The starting design was an antibody Fv that sat mostly against loops of a secreted protein from Streptomyces.

Target: MKKTVIAALGLALATGSLITAPTASAAQLGAASVDCDTWKSSGAPYTGYAKCTGMLPHPLEAAKVKVTCIDPRGNKWEIYGKAVGNGKTSSAKCSDNPNVGIYKVGVERVRL

Starting design: VH: EVTLKESGPALVKPTQTLTLTCTFSGFSLSTDPTAVGWIRQPPGKALEWLANISLLDVKRYNPSLKNRLTISKDTSKNQVVLTMTNMDPVDTATYYCARIGKEGRMVWGQGTMVTVSS VL: DIQMTQSPSSLSASVGDRVTITCLASEDIDDYLAWYQQKPGKAPKLLIYAADKLESGVPSRFSGSGSGTDYTLTISSLQPEDFATYYCQQSQSGSFTFGGGTKVEIK

Backbone model:
């Protein structure tokens, strides 16, 4: 009657540990040991990148780069790259216009 | 050795709901990093993906059929169940289940023919 | 939703011919592309995964290439047992869409 829930968190780099309940469905617990790196191109057209390792294999888990773009007027918007699996790089280009830059680069973990 | 076997009715009348069961062995949807999917193929026609369900209980459906499909799993029985509502003669096809592994690699069951007619 | 356009829909070839089959994805699928062979009355058989990786037990005359949106299956020297229908399939988005198939027939 009681279910033990094991969640692979959709966000990168959980710091907590989960404790399995006894006798329920096989339960997976503990902090995901996922390591993600983000970076950006040194020049235009400005592109953000993310690469993660330690996820369950594609297509179960994936990560996509989340790029906050910014124009010369200070307007910001977010774009995403494709969701990719372990060791693959997700990228997203803000614009072909060299005056559009990157405010920050993040990563969003997803379950496929 | 991974095996999958489809079971369900061979004949369904128009408007009825089809229920198909995939019974598998050689892996576990409670512990293995895999998924199970359903694919159909009308006689003489192309393969069409229907739905899949993963270890993480993530469900995906073919958008053109999403209102008619429901997928579920019973990990204790090594089974995945697909239901498809409002069947029509155009839904006559061979229905396959498949284990979806790393990088989307599929191992297929033998398929089961479902005929939809009055 | 990612559409897969496979061409040609059929072709005629002789034993020993080099055969190429192409798939175009409606958006970048980042090498999450597989090729399947299907003979009449049988379930599909995996040939190539991750765009260019040969499945164990598949003859080396089969190869895959391409990137982004454009992918190709090549059979370097067609054998009698290769007359079949071939399908590409993407898995990038966590949904799976197949190309329309290419029937390879004896000339």
């Amino acid at each position: 009657m009681k279910k033990t829930v094991i969640a692979a968190l959709g966000l990168a780099l959980a710091t907590g540990s989960l404790i399995t309940a006894p006798t329920a469905s096989a339960a997976q617990l503990g902090a995901a040991s996922v390591d993600c790196d983000t970076w950006k191109s040194s020049g235009a057209p400005y592109t953000g990148y993310a690469k993660c390792t330690g996820m369950l294999p594609h297509p179960l888990e994936a990560a996509k780069v989340k790029v906050t773009c910014i124009d010369p007027r200070g307007n910001k918007w977010e774009i995403y790259g494709k969701a990719v699996g372990n060791g693959k790089t997700s990228s997203a280009k803000c614009s072909d216009n060299p005056n559009v830059g990157i405010y920050k680069v993040g990563v969003e973990r997803v379950r496929l | 050795e991974v095996t999958l076997k489809e079971s369900g009715p061979a004949l369904v009348k128009p408007t009825q709901t089809l229920t198909l069961t995939c019974t598998f062995s050689g892996f576990s949807l409670s512990t293995d990093p895999t998924a199970v999917g359903w694919i159909r193929q009308p006689p003489g026609k192309a393969l069409e993906w229907l739905a899949n369900i993963s270890l993480l209980d993530v469900k995906r459906y073919n958008p053109s059929l999403k209102n008619r499909l429901t997928i579920s799993k019973d990990t204790s029985k090594n089974q995945v169940v697909l239901t498809m509502t409002n069947m029509d003669p155009v839904d006559t096809a061979t229905y396959y289940c498949a284990r979806i592994g790393k990088e989307g690699r599929m191992v297929w069951g033998q398929g089961t023919m479902v005929t939809v007619s009055s | 939703d990612i559409q897969m356009t496979q061409s040609p829909s059929s072709l005629s070839a002789s034993v020993g011919d080099r055969v190429t089959i192409t798939c175009l994805a409606s958006e970048d699928i980042d090498d999450y592309l597989a090729w399947y062979q299907q003979k009449p009355g049988k379930a599909p058989k995996l040939l190539i995964y991750a765009a260019d990786k040969l499945e164990s037990g598949v003859p080396s005359r089969f190869s895959g290439s391409g990137s982004g949106t454009d992918y190709t299956l090549t059979i370097s020297s067609l054998q009698p047992e290769d007359f079949a229908t071939y399908y590409c399939q993407q898995s990038q988005s966590g949904s799976f869409t197949f190309g329309g198939g290419t029937k390879v027939e004896i000339k």

Every structure and binding effect described here was computed, and none was measured. H: and L: mark the binder's heavy and light chains, unprefixed residues belong to the target, and numbering is sequential along each chain.

Target His58 lay between the chains, hydrogen-bonded to the backbones of H:Glu103 and L:Gln92. The heavy chain covered Leu56, Pro57, Arg111 and Leu112, while the light chain's first binding loop, CDR-L1, faced the stretch from Lys82 to Lys88. This design was the initial template, meaning the best design so far, on which each mutant was built.

The first mutant was H:V58E/L:Q92T. H:Val58 had rested against Arg111 and Leu112, and L:Gln92 had bonded to His58 and the Ala83 backbone. Predicted binding was reduced. Glutamate preserved the packing, but threonine lost the hydrogen bonds and was probably too short to reach Ala83.

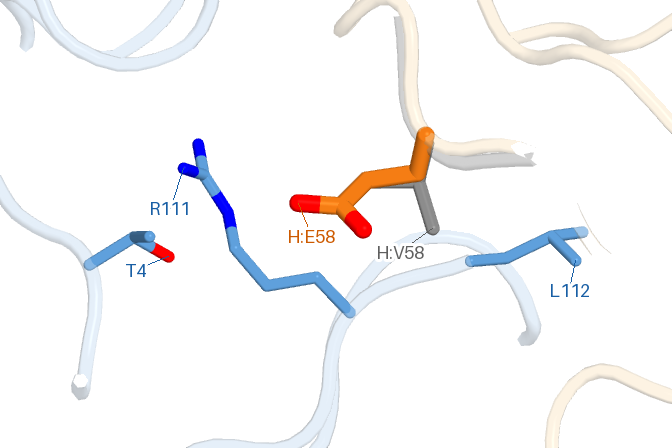
H:V58E overlaid near Arg111 and Leu112, with the old side chain gray, the new one orange and target residues blue. Only one of the repeated predictions is pictured each time, with dashes for its possible hydrogen bonds; the text counts only contacts that most of the models share.

H:V58Q/L:Y32S changed the same valine along with L:Tyr32, which lay against His58 and Lys88 and bonded to the Gly85 backbone. It scored below the template. Glutamine let go of Leu112, and serine only grazed His58, apparently unable to fill the space left by the ring.

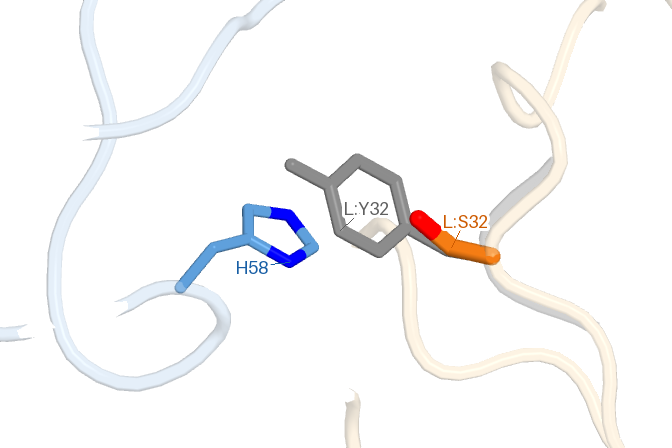
L:Y32S overlaid beside His58.

In H:G101P/L:S91L, both original residues had only brushed His58 and Pro59. Predicted binding fell. The L:Leu91 backbone gained a hydrogen bond to His58, but CDR-L1 lost its bonds to Gly85 and Lys88, suggesting that added bulk or stiffness had unsettled its fit.

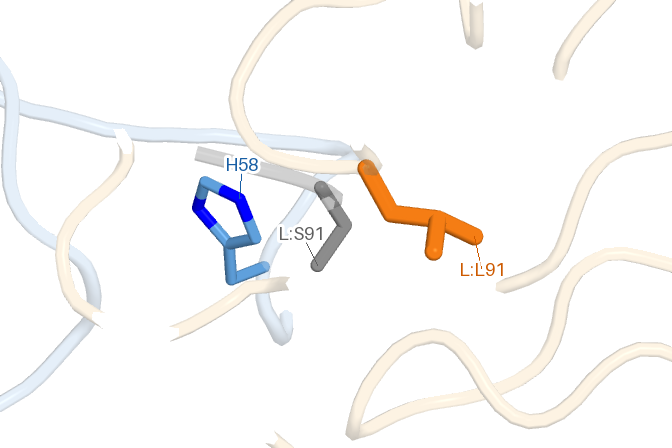
L:S91L next to His58.

H:S54T/H:L55F/H:E103D altered two residues loosely touching the Leu56, Leu60 and Leu112 patch, plus the glutamate whose backbone paired with that of His58. It scored below the template. No reliable binding pose emerged, so contacts could not explain the drop.

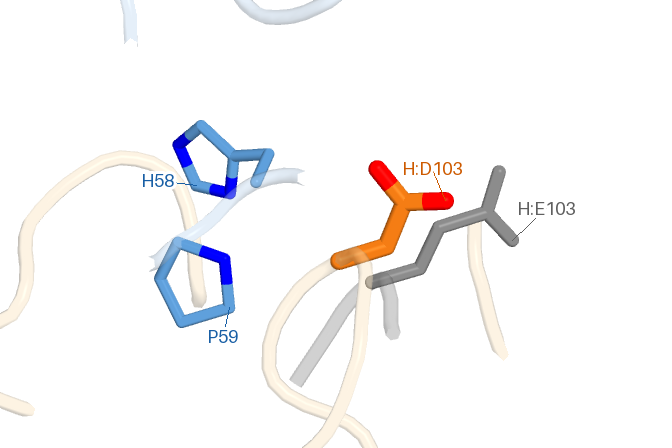
H:E103D placed on the template's pose near His58 and Pro59.

H:P33E/H:L56R/L:Q92M replaced the proline against Pro57, the leucine against target Leu56 and Arg111, and the glutamine bonded to His58 and Ala83. Predicted binding was sharply reduced, and the pose was uncertain. An arginine facing Arg111 may have been repelled, though its effect was not isolated.

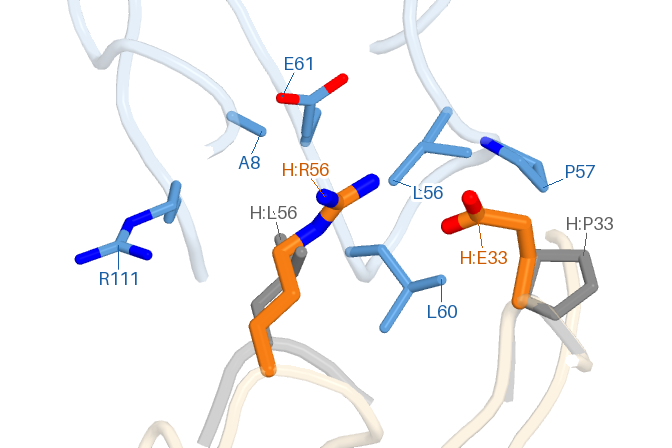
H:L56R and H:P33E placed on the template's pose around target Leu56, Pro57 and Arg111.

H:E103Y/L:D30Q exchanged two acidic residues whose backbones bonded to His58 and Lys88, respectively. Predicted binding improved, and this mutant became the template. Those bonds survived, L:Gln30 now nestled against Lys82 and Val84, and the L:Asp28 backbone bonded to Lys82. The longer, neutral glutamine plausibly suited the valine and the lysine's hydrocarbon stem, although the tyrosine may also have contributed.

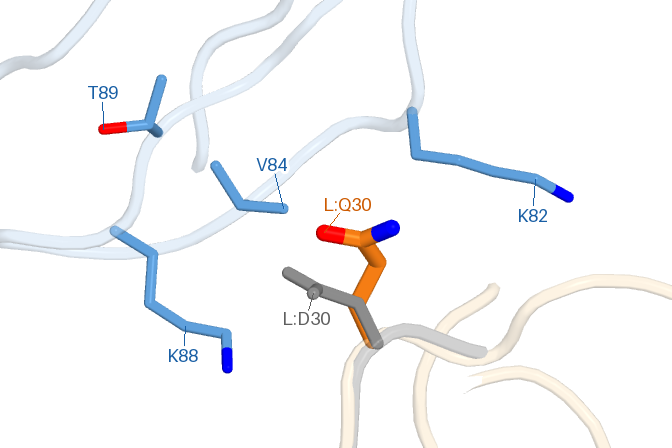
L:D30Q among Lys82, Val84, Lys88 and Thr89.

L:E27W/L:Y32W replaced the glutamate salt-bridged to Lys82 and the tyrosine now contacting His58, Val84, Gly85 and Lys88. It scored far below the new template, with no dependable pose. Tryptophan offers neither glutamate's charge nor tyrosine's hydroxyl, which could account for the loss.

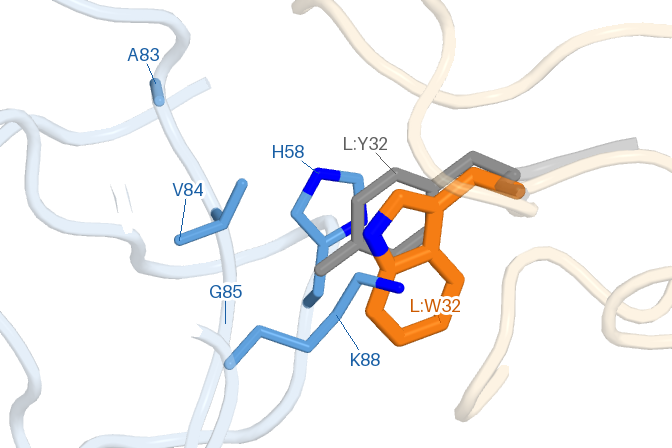
L:Y32W placed on the template's pose near His58, Val84, Gly85 and Lys88.

H:Y103N/L:E27D/L:D31S changed the backbone partner of His58, the salt-bridge partner of Lys82 and an aspartate that skimmed Lys88. Predicted binding was reduced. The His58 bond and salt bridge remained, but L:Asp28 lost its bond to Lys82, and L:Gln30 its hold on Val84 and Lys88. The light-chain mutations may have repositioned their loop.

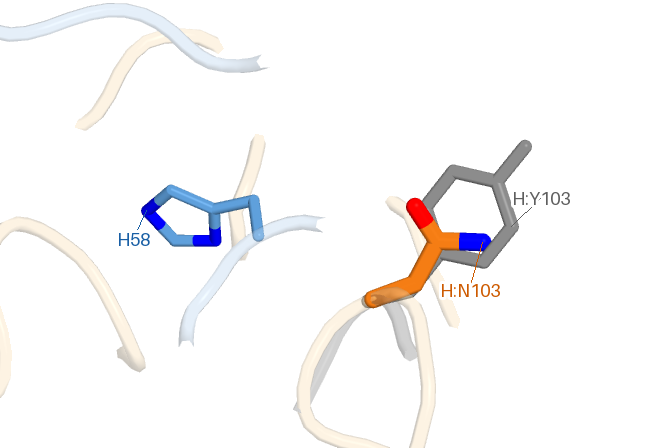
H:Y103N overlaid beside His58.

H:P33A/L:D31G trimmed the proline on Pro57 and that same aspartate near Lys88. The mutant scored below the template. Alanine still reached Pro57, but glycine made no lasting contact and the bond from L:Asp28 to Lys82 disappeared. Both mutations free the backbone, so floppier loops were a possible cause.

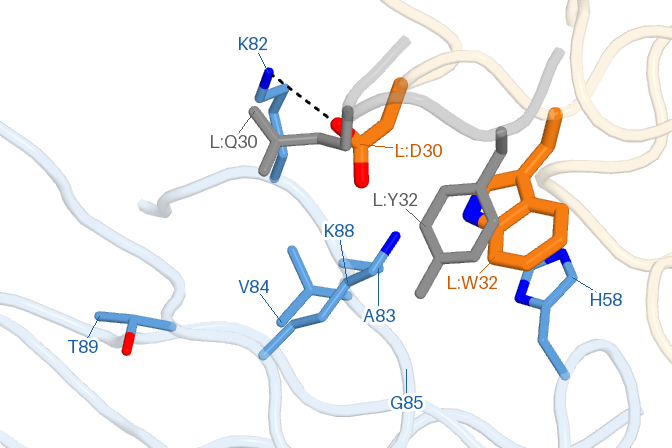

L:Y32W and L:Q30D.Tried just before that pair, on the same template, L:Q30D/L:Y32W/L:S91T replaced the glutamine and tyrosine lining the Lys82 to Lys88 stretch, and the serine near His58 and Pro59. Predicted binding was greatly reduced. Aspartate formed a salt bridge with Lys82 and threonine's backbone bonded to His58, but tryptophan kept only His58. Losing Val84, Gly85 and Lys88 probably outweighed the gains. H:P33A/L:D31G, by comparison, disturbed less of the interface and cost less.



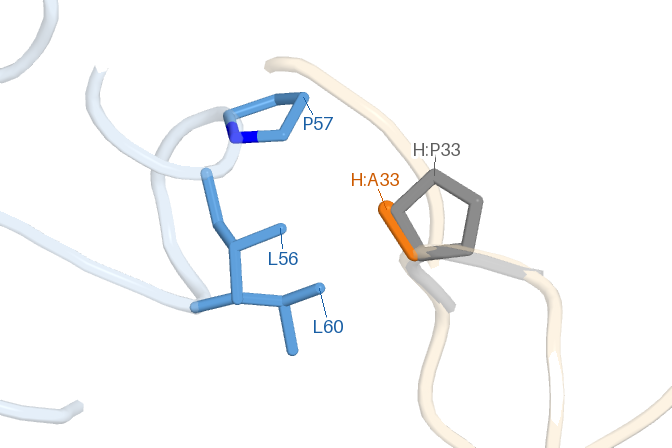
H:P33A overlaid near target Leu56, Pro57 and Leu60.

H:T34L/H:V58Y enlarged a threonine at the edge of Leu60 and the valine on Arg111 and Leu112. It scored far below the template. Tyrosine added a hydrogen bond to Arg111, but the binder shifted, separating H:Pro33 from Pro57, H:Leu56 from Arg111 and L:Gln30 from Val84. Making room for larger side chains seemed to spoil the wider fit.

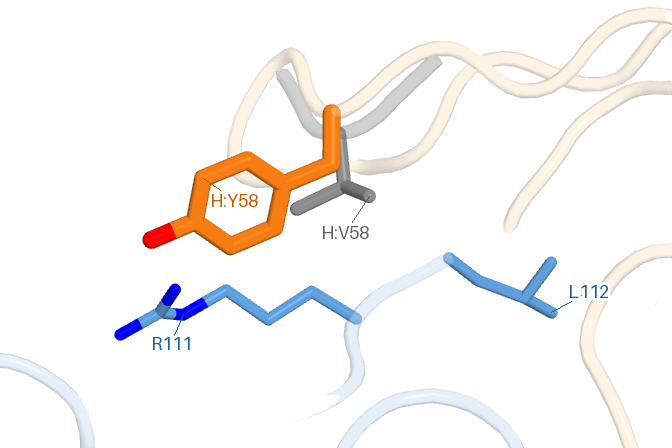
H:V58Y overlaid against Arg111 and Leu112.

L:Q30D/L:S93G/L:G94P changed the glutamine on Lys82 and Val84, a serine without stable contacts and a glycine just reaching Leu112. Predicted binding dropped steeply. Aspartate formed a salt bridge with Lys88, yet neither it nor L:Tyr32 rested on Val84. Charge pairing again looked like a poor substitute for packing, though the other mutations could have reshaped CDR-L3.

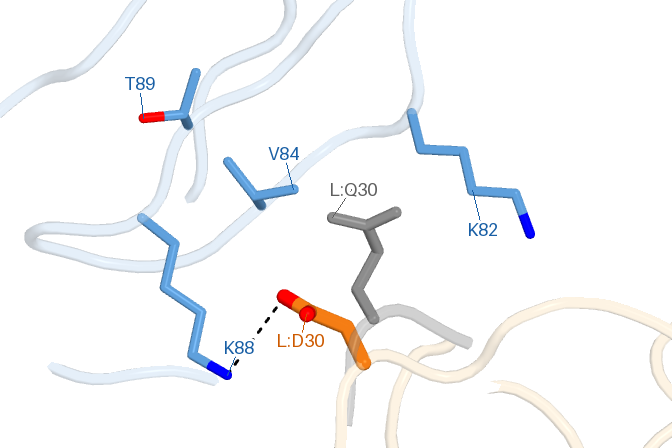
L:Q30D beside Lys82, Val84 and Lys88.

H:V58D/L:E27Y/L:S91T replaced the valine on Arg111 and Leu112, the glutamate paired with Lys82 and the serine near His58. The result scored far below the template. Aspartate paired with Arg111 but left Leu112, tyrosine found no steady partner, and threonine's backbone bonded to His58. CDR-L1 also slipped off Val84, perhaps because its charged anchor was gone.

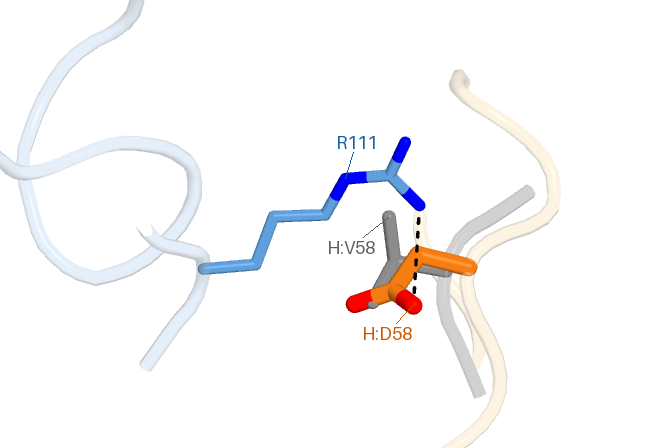
H:V58D overlaid next to Arg111.

In H:L56K/H:R60E, the leucine had covered target Leu56 and Arg111, while the arginine had bonded to the Arg111 backbone and leaned on Leu112. Predicted binding was strongly reduced, and the binder could not be placed reliably. Lysine may have repelled Arg111, and a glutamate side chain cannot donate hydrogen bonds as arginine does.

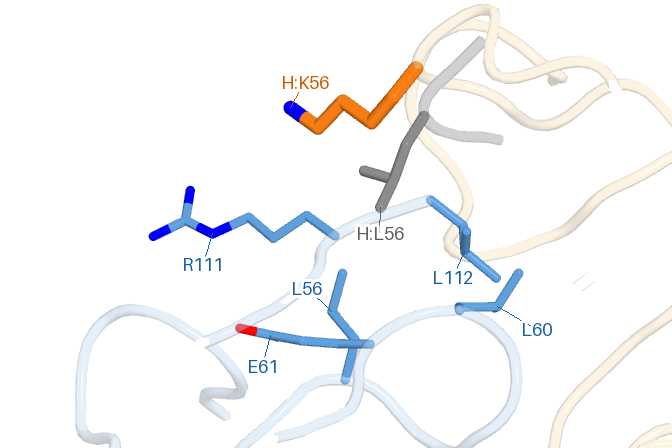
H:L56K near target Leu56, Leu60, Arg111 and Leu112.

H:L56G/L:F96T shrank that leucine and a phenylalanine resting on Pro59. It scored far below the template and gave no trustworthy pose. Stripping nonpolar surface from both chains was the likely cost.

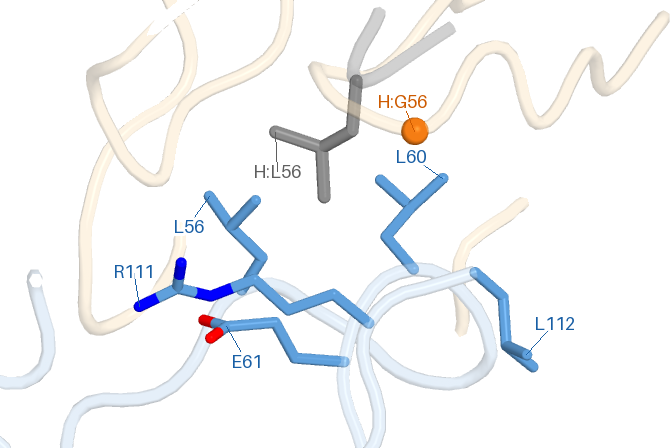
H:L56G near target Leu56, Leu60, Arg111 and Leu112.

H:V58Y/L:E27W put aromatic rings in place of the valine on Arg111 and Leu112 and the glutamate paired with Lys82. Predicted binding was much reduced. The pose was unresolved, but crowding and a missing salt bridge would fit the earlier mutants carrying these changes.

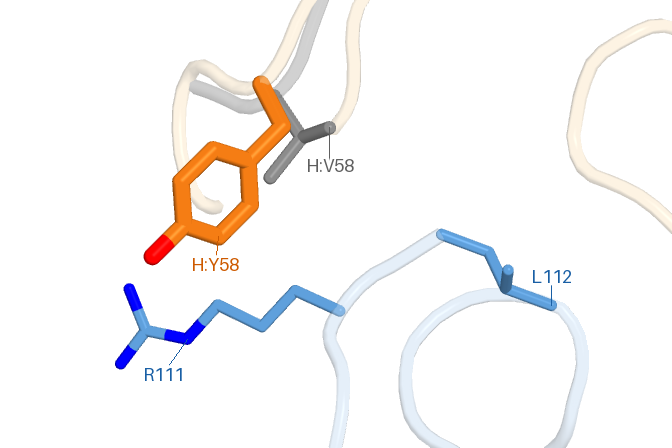
H:V58Y placed on the template's pose by Arg111 and Leu112.

H:P33E/H:K102D/L:S91T changed the proline and lysine against Pro57, plus the serine brushing His58 and Pro59. It scored above the template and replaced it. H:Glu33 spanned target Leu56 and Pro57, while H:Asp102 and L:Thr91 made only glancing contacts. H:Ile100 settled onto Pro59 and H:Arg60 bonded to the Leu112 backbone, although L:Gln92 lost its bond to His58. A better-seated heavy chain may explain the gain, but no single mutation could be credited.

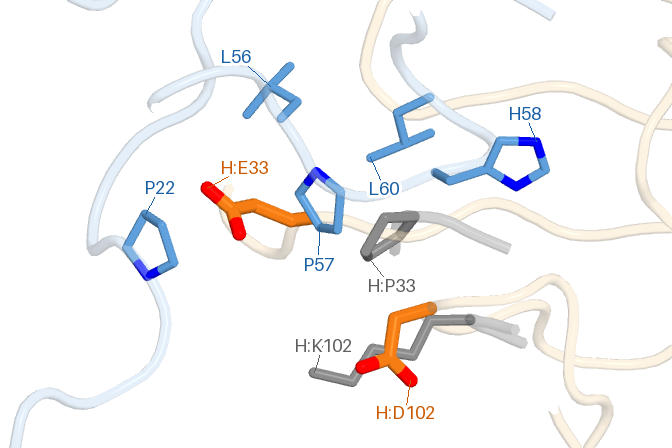
H:P33E and H:K102D around target Leu56, Pro57, His58 and Leu60.

That mutant was the best design overall. Carrying H:P33E/H:K102D/H:E103Y/L:D30Q/L:S91T, it scored far above the start, with a confidently predicted interface.

Final design: VH: EVTLKESGPALVKPTQTLTLTCTFSGFSLSTDETAVGWIRQPPGKALEWLANISLLDVKRYNPSLKNRLTISKDTSKNQVVLTMTNMDPVDTATYYCARIGDYGRMVWGQGTMVTVSS VL: DIQMTQSPSSLSASVGDRVTITCLASEDIQDYLAWYQQKPGKAPKLLIYAADKLESGVPSRFSGSGSGTDYTLTISSLQPEDFATYYCQQTQSGSFTFGGGTKVEIK

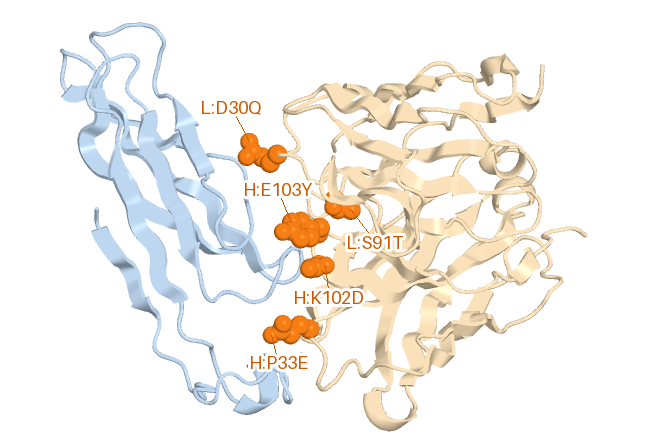
The final complex, with the target pale blue, the binder pale orange and the mutated side chains as orange spheres.

The predictions favor a binder that holds three parts of this target together. On the loop from Leu56 to Pro59, they favor nonpolar packing from H:Leu56, H:Ile100 and L:Phe96, a side chain with the reach of H:Glu33, and a backbone hydrogen bond from H:Tyr103 to His58. At Arg111 and Leu112, they favor a compact H:Val58 and a hydrogen-bond donor such as H:Arg60. Along Lys82 to Lys88, they favor acidic L:Glu27, neutral L:Gln30 lying against Val84, and L:Tyr32 and L:Gln92 reaching the target's backbone.

Since mutations always came in groups, the warnings are inferences. The predictions argue against making H:Leu56 positive or tiny, placing bulky rings at H:Val58 or L:Glu27, and swapping L:Tyr32 for serine or tryptophan. Above all, they discourage trading packing on Val84 for a new salt bridge or hydrogen bond, an exchange that repeatedly came with reduced predicted binding.